The target was an AMP-activated protein kinase glycogen-binding domain-containing protein from bacteria.

Target sequence: MAETPQKPKKVRFEYPVPAGEVLLVGDFTQWESVVIKLKRGRKTAWQVDVSLSPGRYEYRFIVDGTWTDDPACDSRSPNEFGGVNCVRVVT

Starting nanobody binder, numbered sequentially along the chain: QVQLVESGGGLVQAGGSLRLSCAASGFDVSKGLLAWYRQAPGKEREWVAAIFAGNDNTRYADSVKGRFTISRDNAKNTVYLQMNSLKPEDTAVYYCNVQPPYRGASDSQYWGQGTQVTVSA

Predicted structure:
């Protein structure tokens, strides 16, 4: 089996709804232990680029102090506590 | 029953300080997303500050950065908002809000009844 490490890729996360502050959390941030702040983009969308190796990641946003699903995510995974997380697959 | 009781509001002159408290029962403040919101007369409720479970990671609305500090005391199951350099624009009813961690059973959130803060010019 090849053991070549997968190179991290620049992965964009966007939140297209007006807000005062948008944060990204997920398994790659140890959930709310570390938060990633999105910035206003040119098209009024909130955005951030995160360096992630190929793999499967679960995440949510925190928008103005409230847990919020990514409205654009294609896939969601039930969690053990009765809620859902958004899923991002990096290839 | 989750119950949240805010206290510490009142009348204060511009430039002054107040410390708001939110005593929680039926909800463990060490494990949730904790926040303060405020609502001025004739305006929509707006987010002010948040503190996250398991650490002291805090976030603030731009309008209060550098002046307000959110904190918690897990032993007292209480959330605080220290408000310094108060301005008349800070006049509002302040509400405590708690939400389960991302692993909770639902997107439930719980609100207190609010405490009035009035800042005179």
């Amino acid at each position: 089996m090849a053991e070549t490490p997968q190179k991290p890729k620049k992965v964009r996360f966007e939140y297209p709804v007006p807000a005062g502050e948008v944060l990204l959390v997920g398994d790659f941030t140890q959930w709310e232990s570390v938060v990633i702040k999105l910035k206003r983009g040119r098209k009024t969308a909130w955005q951030v680029d995160v360096s992630l190796s190929p793999g499967r990641y679960e995440y949510r946003f925190i928008v103005d102090g409230t847990w919020t699903d990514d409205p654009a995510c294609d896939s969601r995974s039930p969690n053990e506590f009765g809620g859902v997380n958004c899923v991002r697959v990096v290839t | 029953q989750v119950q949240l009781v805010e206290s510490g509001g009142g009348l204060v002159q511009a430039g002054g300080s107040l410390r708001l408290s939110c005593a929680a029962s039926g909800f463990d403040v060490s494990k949730g997303l904790l926040a303060w919101y405020r609502q001025a007369p004739g305006k929509e409720r707006e987010w002010v500050a948040a503190i996250f479970a398991g650490n002291d990671n805090t976030r603030y609305a731009d309008s209060v950065k550098g002046r307000f500090t959110i904190s918690r005391d897990n032993a007292k199951n209480t959330v605080y908002l220290q408000m310094n350099s108060l301005k008349p624009e800070d006049t509002a009813v302040y509400y405590c809000n708690v939400q389960p961690p991302y692993r909770g059973a639902s997107d439930s959130q719980y609100w207190g009844q609010g405490t009035q803060v009035t800042v005179s010019a």

Every structure described here, and every gain, loss or lack of change, was computed rather than measured.

## Step 1: N57M and R59D

The binder mutations N57M and R59D, both in the CDR2 loop, were predicted to weaken binding relative to the starting design, which remained the baseline. Arg59 had formed a salt bridge with the target's Glu21 and rested against Leu23, while Asn57 only grazed target residues Glu32 to Val35. The mutant could not be placed reliably. An aspartate facing Glu21 would probably turn attraction into repulsion, although neither mutation was tested alone.

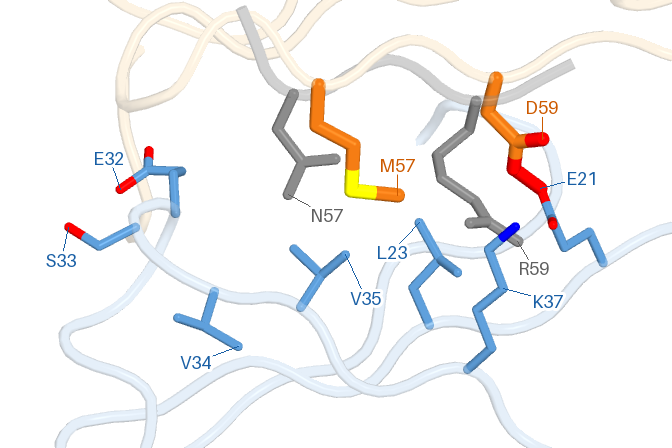
R59D and N57M, with old side chains in gray, new ones in orange and target residues, including Glu21, Leu23 and Val35, in blue. Only one of the repeated predictions is pictured each time, with dashes for its possible hydrogen bonds; the text counts only contacts that most of the models share.

## Step 2: L33H and N57S

Pairing L33H in CDR1 with N57S in CDR2 made predicted binding weaker. The binder's Leu33 had lain against the target's Thr66 and Trp67, whereas Asn57 was peripheral. No dependable bound arrangement emerged for the mutant. Polar histidine may be a poor substitute for leucine beside a tryptophan ring, though the serine could also have contributed.

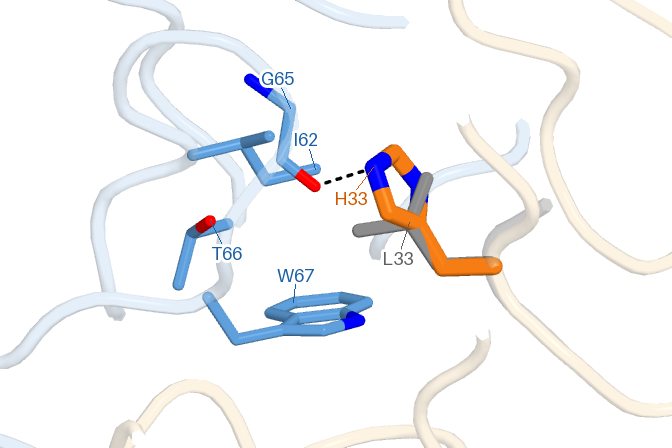
L33H beside target residues Gly65, Thr66 and Trp67.

## Step 3: D107Y and Q109Y

Together, the CDR3 mutations D107Y and Q109Y were predicted to destabilize the complex. Asp107 had only brushed the target's Arg60, and Gln109 its Thr66. The mutant's position on the target was uncertain, and such faint original contacts do little to explain the loss.

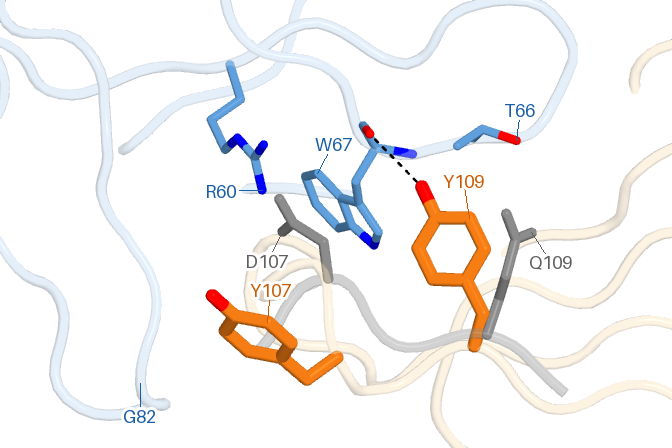
Q109Y and D107Y near target residues Arg60, Thr66 and Trp67.

## Step 4: F52L

With F52L in CDR2, the modelled interaction got much stronger, and this design became the baseline. Phe52 had touched the target's Leu23, Glu32, Val35 and Ile62, while Leu52 settled against Ile62 alone. Leucine is still hydrophobic but is smaller and more flexible, so it may have fitted this largely nonpolar patch with less strain. Touching more of the target does not necessarily mean fitting it better.

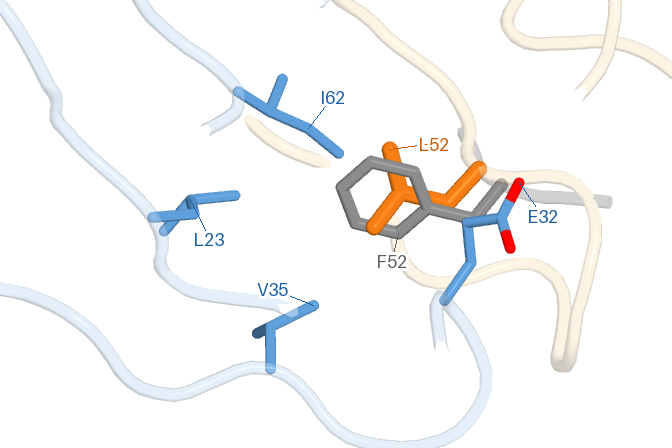
F52L among target residues Leu23, Glu32, Val35 and Ile62.

## Step 5: Y102I

The CDR3 mutation Y102I was predicted to weaken binding and was not kept. Tyr102 had nestled against the target's Trp31 and Trp67. Isoleucine retained both and reached Arg60, and the binder's Arg103 gained a salt bridge to the target's Glu80. These additions did not compensate, which suggests that a flat aromatic ring suits the tryptophans better than a branched aliphatic chain.

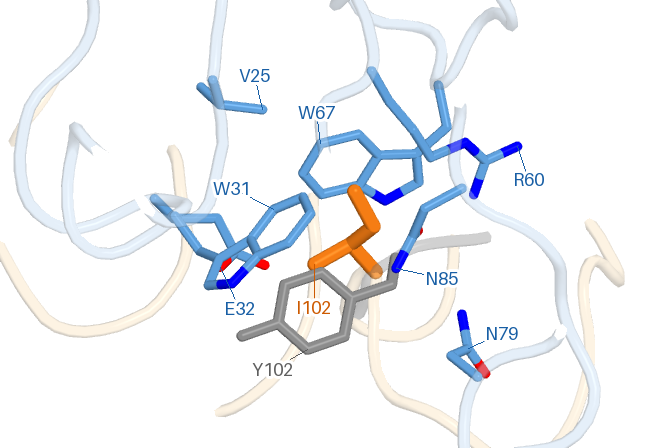
Y102I with target residues Trp31, Arg60 and Trp67.

## Step 6: L33R and Y102H

When L33R was combined with Y102H, predicted binding was much weaker. Arg33 exchanged leucine's contact with the target's Thr66 and Trp67 for a hydrogen bond to the Gly65 backbone. His102 stayed against the tryptophans and added hydrogen bonds to the target's Glu32. Meanwhile, the binder's Gln99 lost its contact with Thr66 and its hydrogen bonds to the target backbone at Gly65 and Trp67. That disruption plausibly outweighed the new bonds, but it cannot be assigned to either mutation.

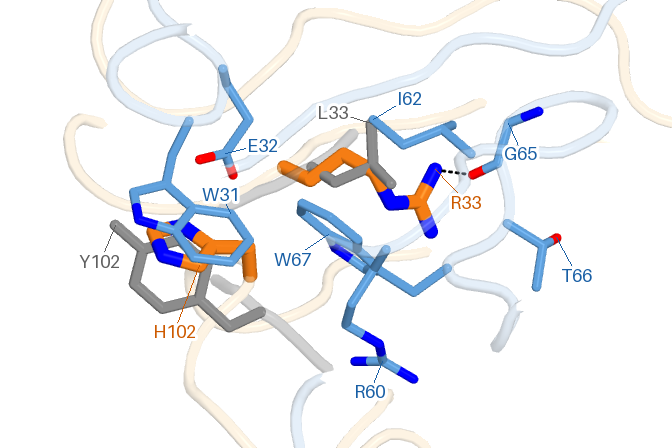
Y102H and L33R with target residues Trp31, Glu32, Gly65, Thr66 and Trp67.

## Step 7: S30K and L34V

S30K and L34V, both in CDR1, were together predicted to stabilize the complex, and both joined the baseline. Neither position made lasting contact with the target before or after, so the contacts do not explain the gain. An indirect effect on the loop carrying the binder's Leu33 is one possibility.

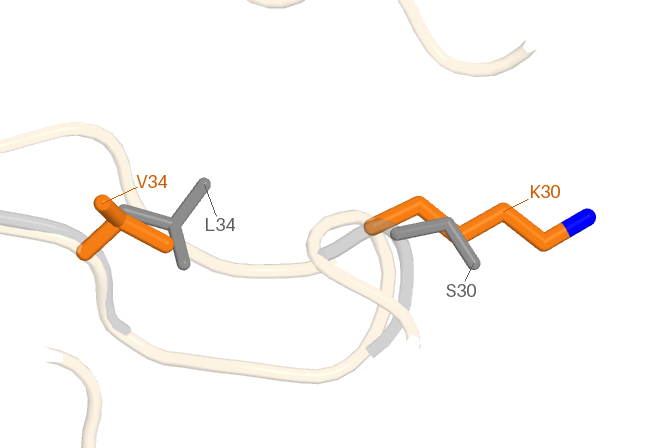
S30K and L34V, with no target residue close enough to be drawn.

## Step 8: A105N

A105N in CDR3 left predicted binding essentially unchanged, and the baseline stood. Ala105 had skimmed the target's loop from Phe81 to Gly83, while asparagine found no steady partner. Apparently there was little to lose here.

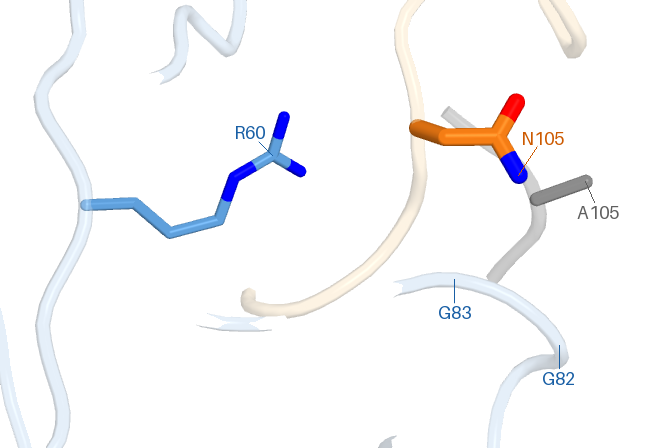
A105N near target residues Arg60, Gly82 and Gly83, with the old binder laid onto the new pose.

## Step 9: L33A and Y102L

The pair L33A and Y102L was predicted to destabilize the complex severely. In the current baseline, Tyr102 contacted the target's Trp31, Glu32 and Trp67, hydrogen-bonded to Trp31 and used its backbone to bond to Arg60. Leu33 covered the target's Thr66 and Trp67. The mutant had no trustworthy placement, perhaps because shrinking both side chains withdrew too much of the surface that met Trp67.

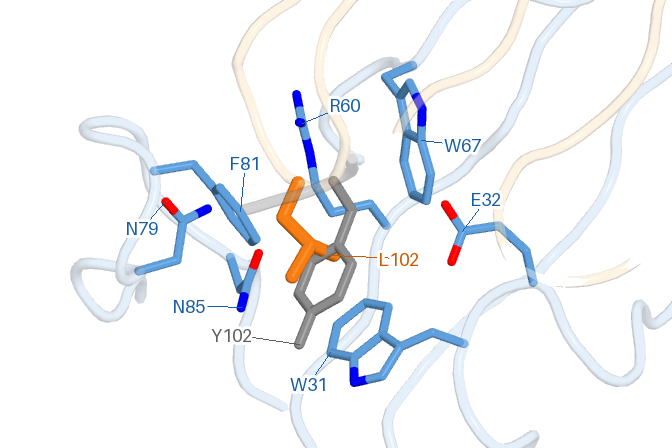
Y102L with target residues Trp31, Glu32, Arg60 and Trp67.

## Step 10: R103G

R103G in CDR3 was predicted to strengthen binding and was carried into the baseline. Arg103 had leaned on the target's Asn79 and Phe81, whereas glycine made only glancing contact with Arg60 and Trp67. The binder's Tyr102 now took over Asn79 and Phe81, and Ala105 met the target's Gly82, although Leu52 parted from the target's Ile62. Removing the long side chain, and giving the backbone glycine's freedom, probably let its neighbours sit closer to the target.

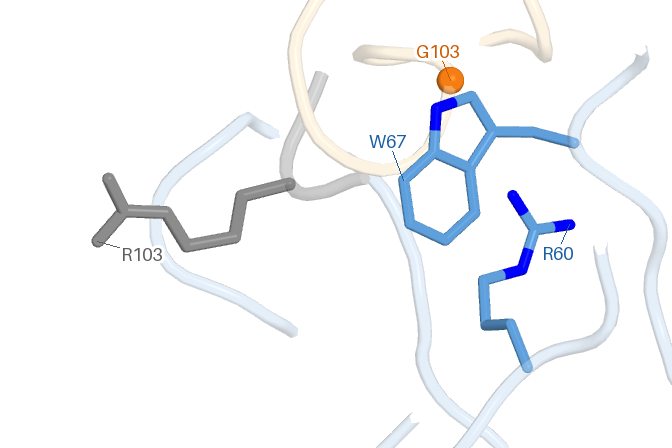
R103G near target residues Arg60 and Trp67, with the old binder laid onto the new pose.

## Step 11: A50S

After A50S in CDR2, the modelled interaction was about as strong as before, so alanine stayed. Both side chains only just reached the target's Gly65, suggesting that a small hydroxyl group could be accommodated but had nothing useful to do.

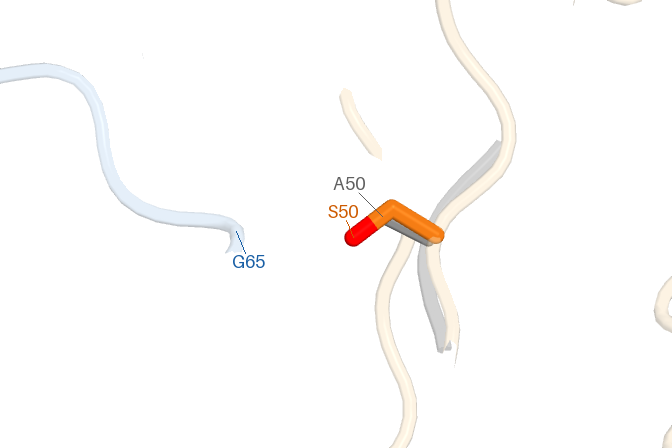
A50S beside the target's Gly65.

## Step 12: P101F and D107Y

Introducing P101F and D107Y into CDR3 made predicted binding far weaker. Phe101 touched the target's Phe81, as proline had. Asp107, however, formed a salt bridge with the target's Arg60 in this baseline, and Tyr107 held no lasting contact. The binder's Tyr102 also lost its hydrogen bonds to the target's Trp31 and Arg60 and its contact with Asn79. Losing the charge, proline's rigidity or both may have unsettled the loop.

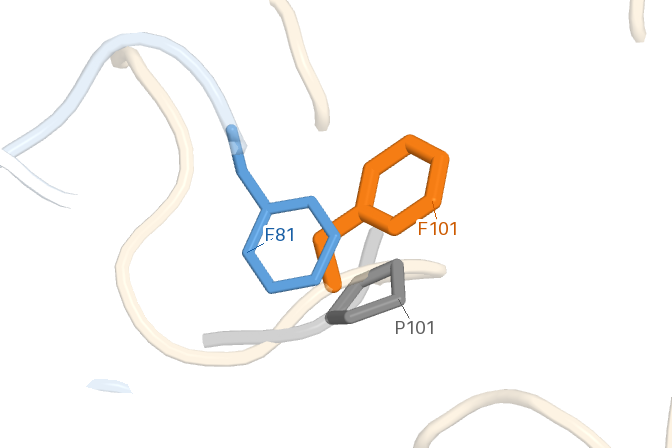
P101F beside the target's Phe81.

## Step 13: A35P

A35P in CDR1 was predicted neither to stabilize nor to destabilize the complex appreciably, and it was not adopted. Proline sat more firmly against the target's Gly65 than alanine had, but the closer contact brought no evident benefit.

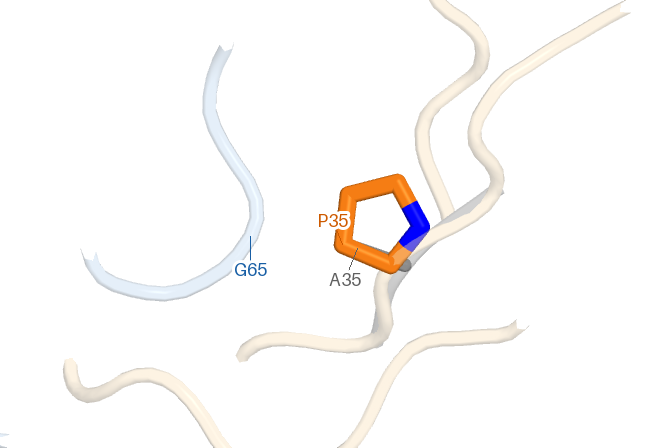
A35P beside the target's Gly65.

## Step 14: G104N

With G104N in CDR3, the modelled interaction got weaker. Gly104 had lightly touched the target's loop from Phe81 to Gly83, while asparagine grazed Arg60 instead. The backbone of the binder's Gly103 gained a hydrogen bond to Arg60, but Asp107 lost its salt bridge, and Tyr102 and Ala105 left the target's Asn79 and Gly82, respectively. Glycine probably permitted a loop shape that supported those contacts.

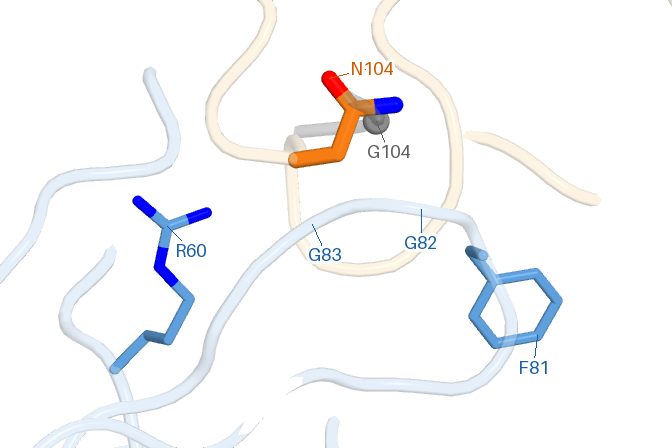
G104N with target residues Arg60, Phe81, Gly82 and Gly83.

## Step 15: A50D

The CDR2 mutation A50D was predicted to weaken binding greatly. Unlike alanine, aspartate pressed against the target's Gly65 and hydrogen-bonded to its backbone. The binder's Leu33 also gained contact with Gly65, while Trp47 in the framework lost it. Since serine had been tolerated, the likely cost was crowding a larger, charged group into the interface, where it would have to shed its surrounding water.

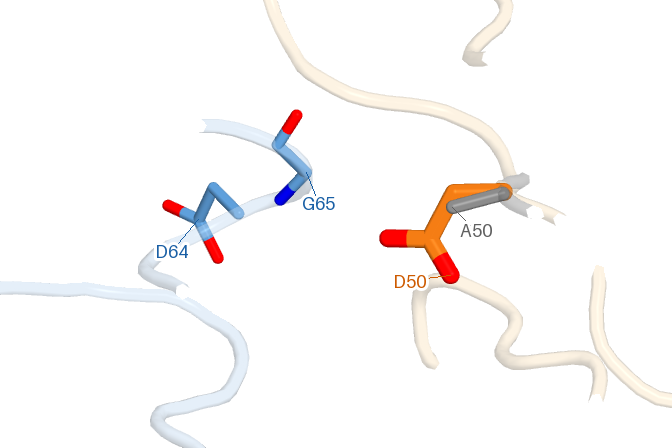
A50D near target residues Asp64 and Gly65.

## Step 16: A105Y

A105Y made no appreciable difference to predicted binding, and the baseline kept alanine. Tyrosine rested on the target's Gly82 just as alanine had, and its large ring found no further partner.

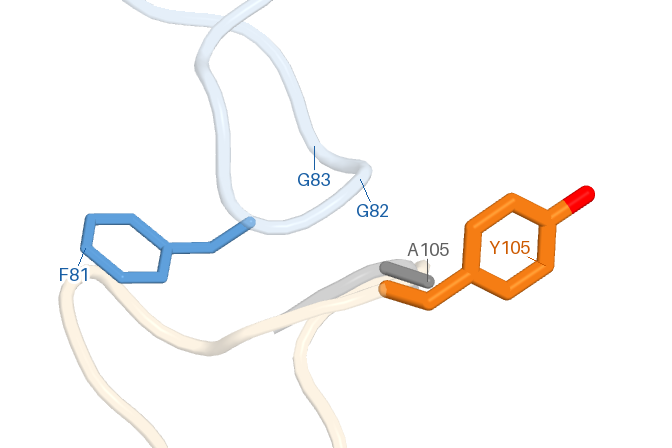
A105Y beside target residues Phe81, Gly82 and Gly83.

## Step 17: L33P

L33P in CDR1 was predicted to destabilize the complex. Proline kept leucine's contact with the target's Trp67 but not with Thr66. The binder's framework also loosened its hold on the target's Gly65, where Tyr37 lost a hydrogen bond and Trp47 lost contact. Proline's shorter reach and constrained backbone may have disturbed this whole patch.

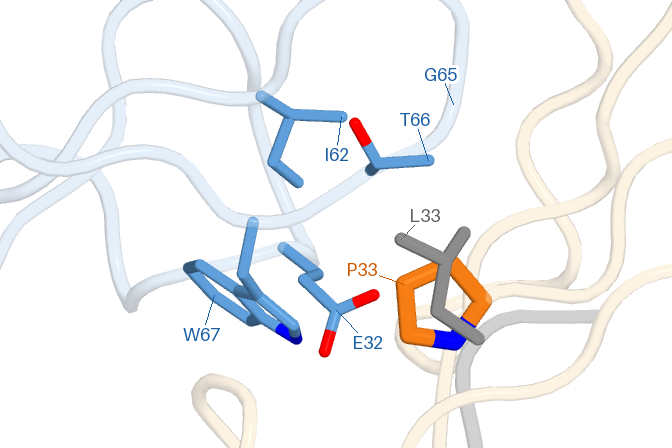
L33P with target residues Gly65, Thr66 and Trp67.

## Step 18: A105T

With A105T, the modelled interaction stayed about the same, and the mutation was set aside. Alanine's contact with the target's Gly82 gave way to a light touch along Phe81 to Gly83, implying that this side chain contributed little.

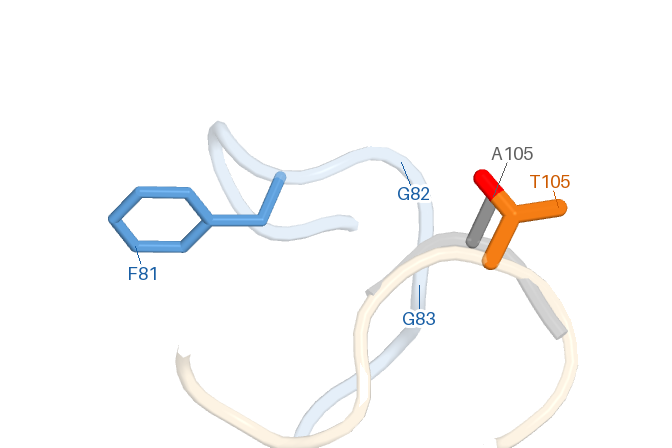
A105T beside target residues Phe81, Gly82 and Gly83.

## Step 19: Q99Y

Q99Y in CDR3 was predicted to weaken binding sharply. Gln99 had hydrogen-bonded to the target backbone at Gly65 and Trp67 while lying along Thr66 and Trp67. The mutant could not be positioned with confidence. Glutamine's slim amide can donate and accept hydrogen bonds at once, in a geometry that bulky tyrosine probably could not reproduce.

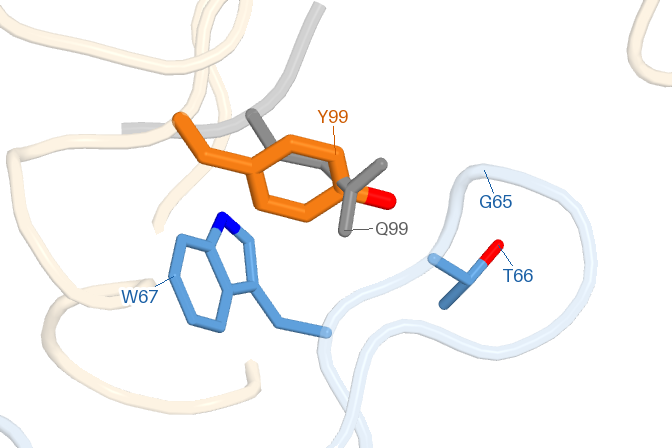
Q99Y with target residues Gly65, Thr66 and Trp67.

## The resulting design and what the target favors

The best design was the baseline reached in step 10, carrying S30K, L34V, F52L and R103G. Its predicted binding was much stronger than that of the starting nanobody, and its interface was modelled with confidence.

Final sequence: QVQLVESGGGLVQAGGSLRLSCAASGFDVKKGLVAWYRQAPGKEREWVAAILAGNDNTRYADSVKGRFTISRDNAKNTVYLQMNSLKPEDTAVYYCNVQPPYGGASDSQYWGQGTQVTVSA

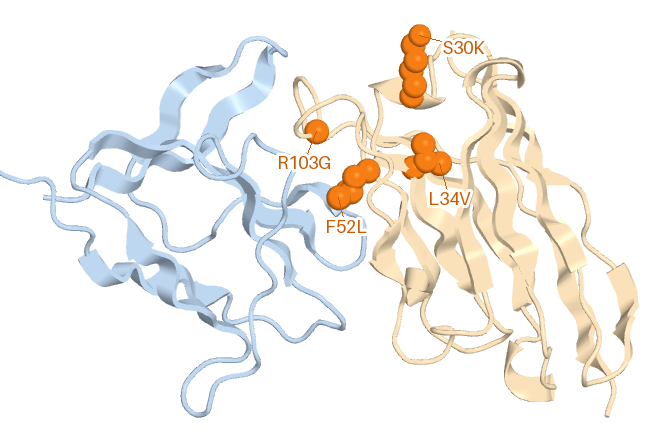
The whole final complex, with the target in pale blue, the binder in pale orange and side chains that differ from the start as orange spheres.

The predictions favor a binder that grips the target from Asp64 to Trp67. That means hydrophobic leucine at binder position 33 and glutamine at 99 to bond with the target backbone. In the framework, Tyr37 supplied further hydrogen bonds to this stretch and Trp47 lay against it, though neither was varied. In CDR2, the models prefer a small, uncharged residue at 50 and leucine over phenylalanine at 52, where the final contact was with the target's Glu32.

In CDR3, they favor tyrosine at 102, spanning the target's Trp31, Trp67, Asn79 and Phe81, followed by glycines at 103 and 104. Pro101 seems worth keeping, as do the salt bridges from the binder's Arg59 to the target's Glu21 and from its Asp107 to the target's Arg60, although these binder residues were changed only in paired mutations. Lys30 and Val34 in CDR1 were likewise favored only as a pair. Position 105 tolerated every replacement tried.

The predictions argue against aspartate at 50, proline at 33, a bulky ring at 99 and loss of the tyrosine at 102. They also argue against gaining a new contact at the expense of the binder's hold on the target's Gly65 to Trp67.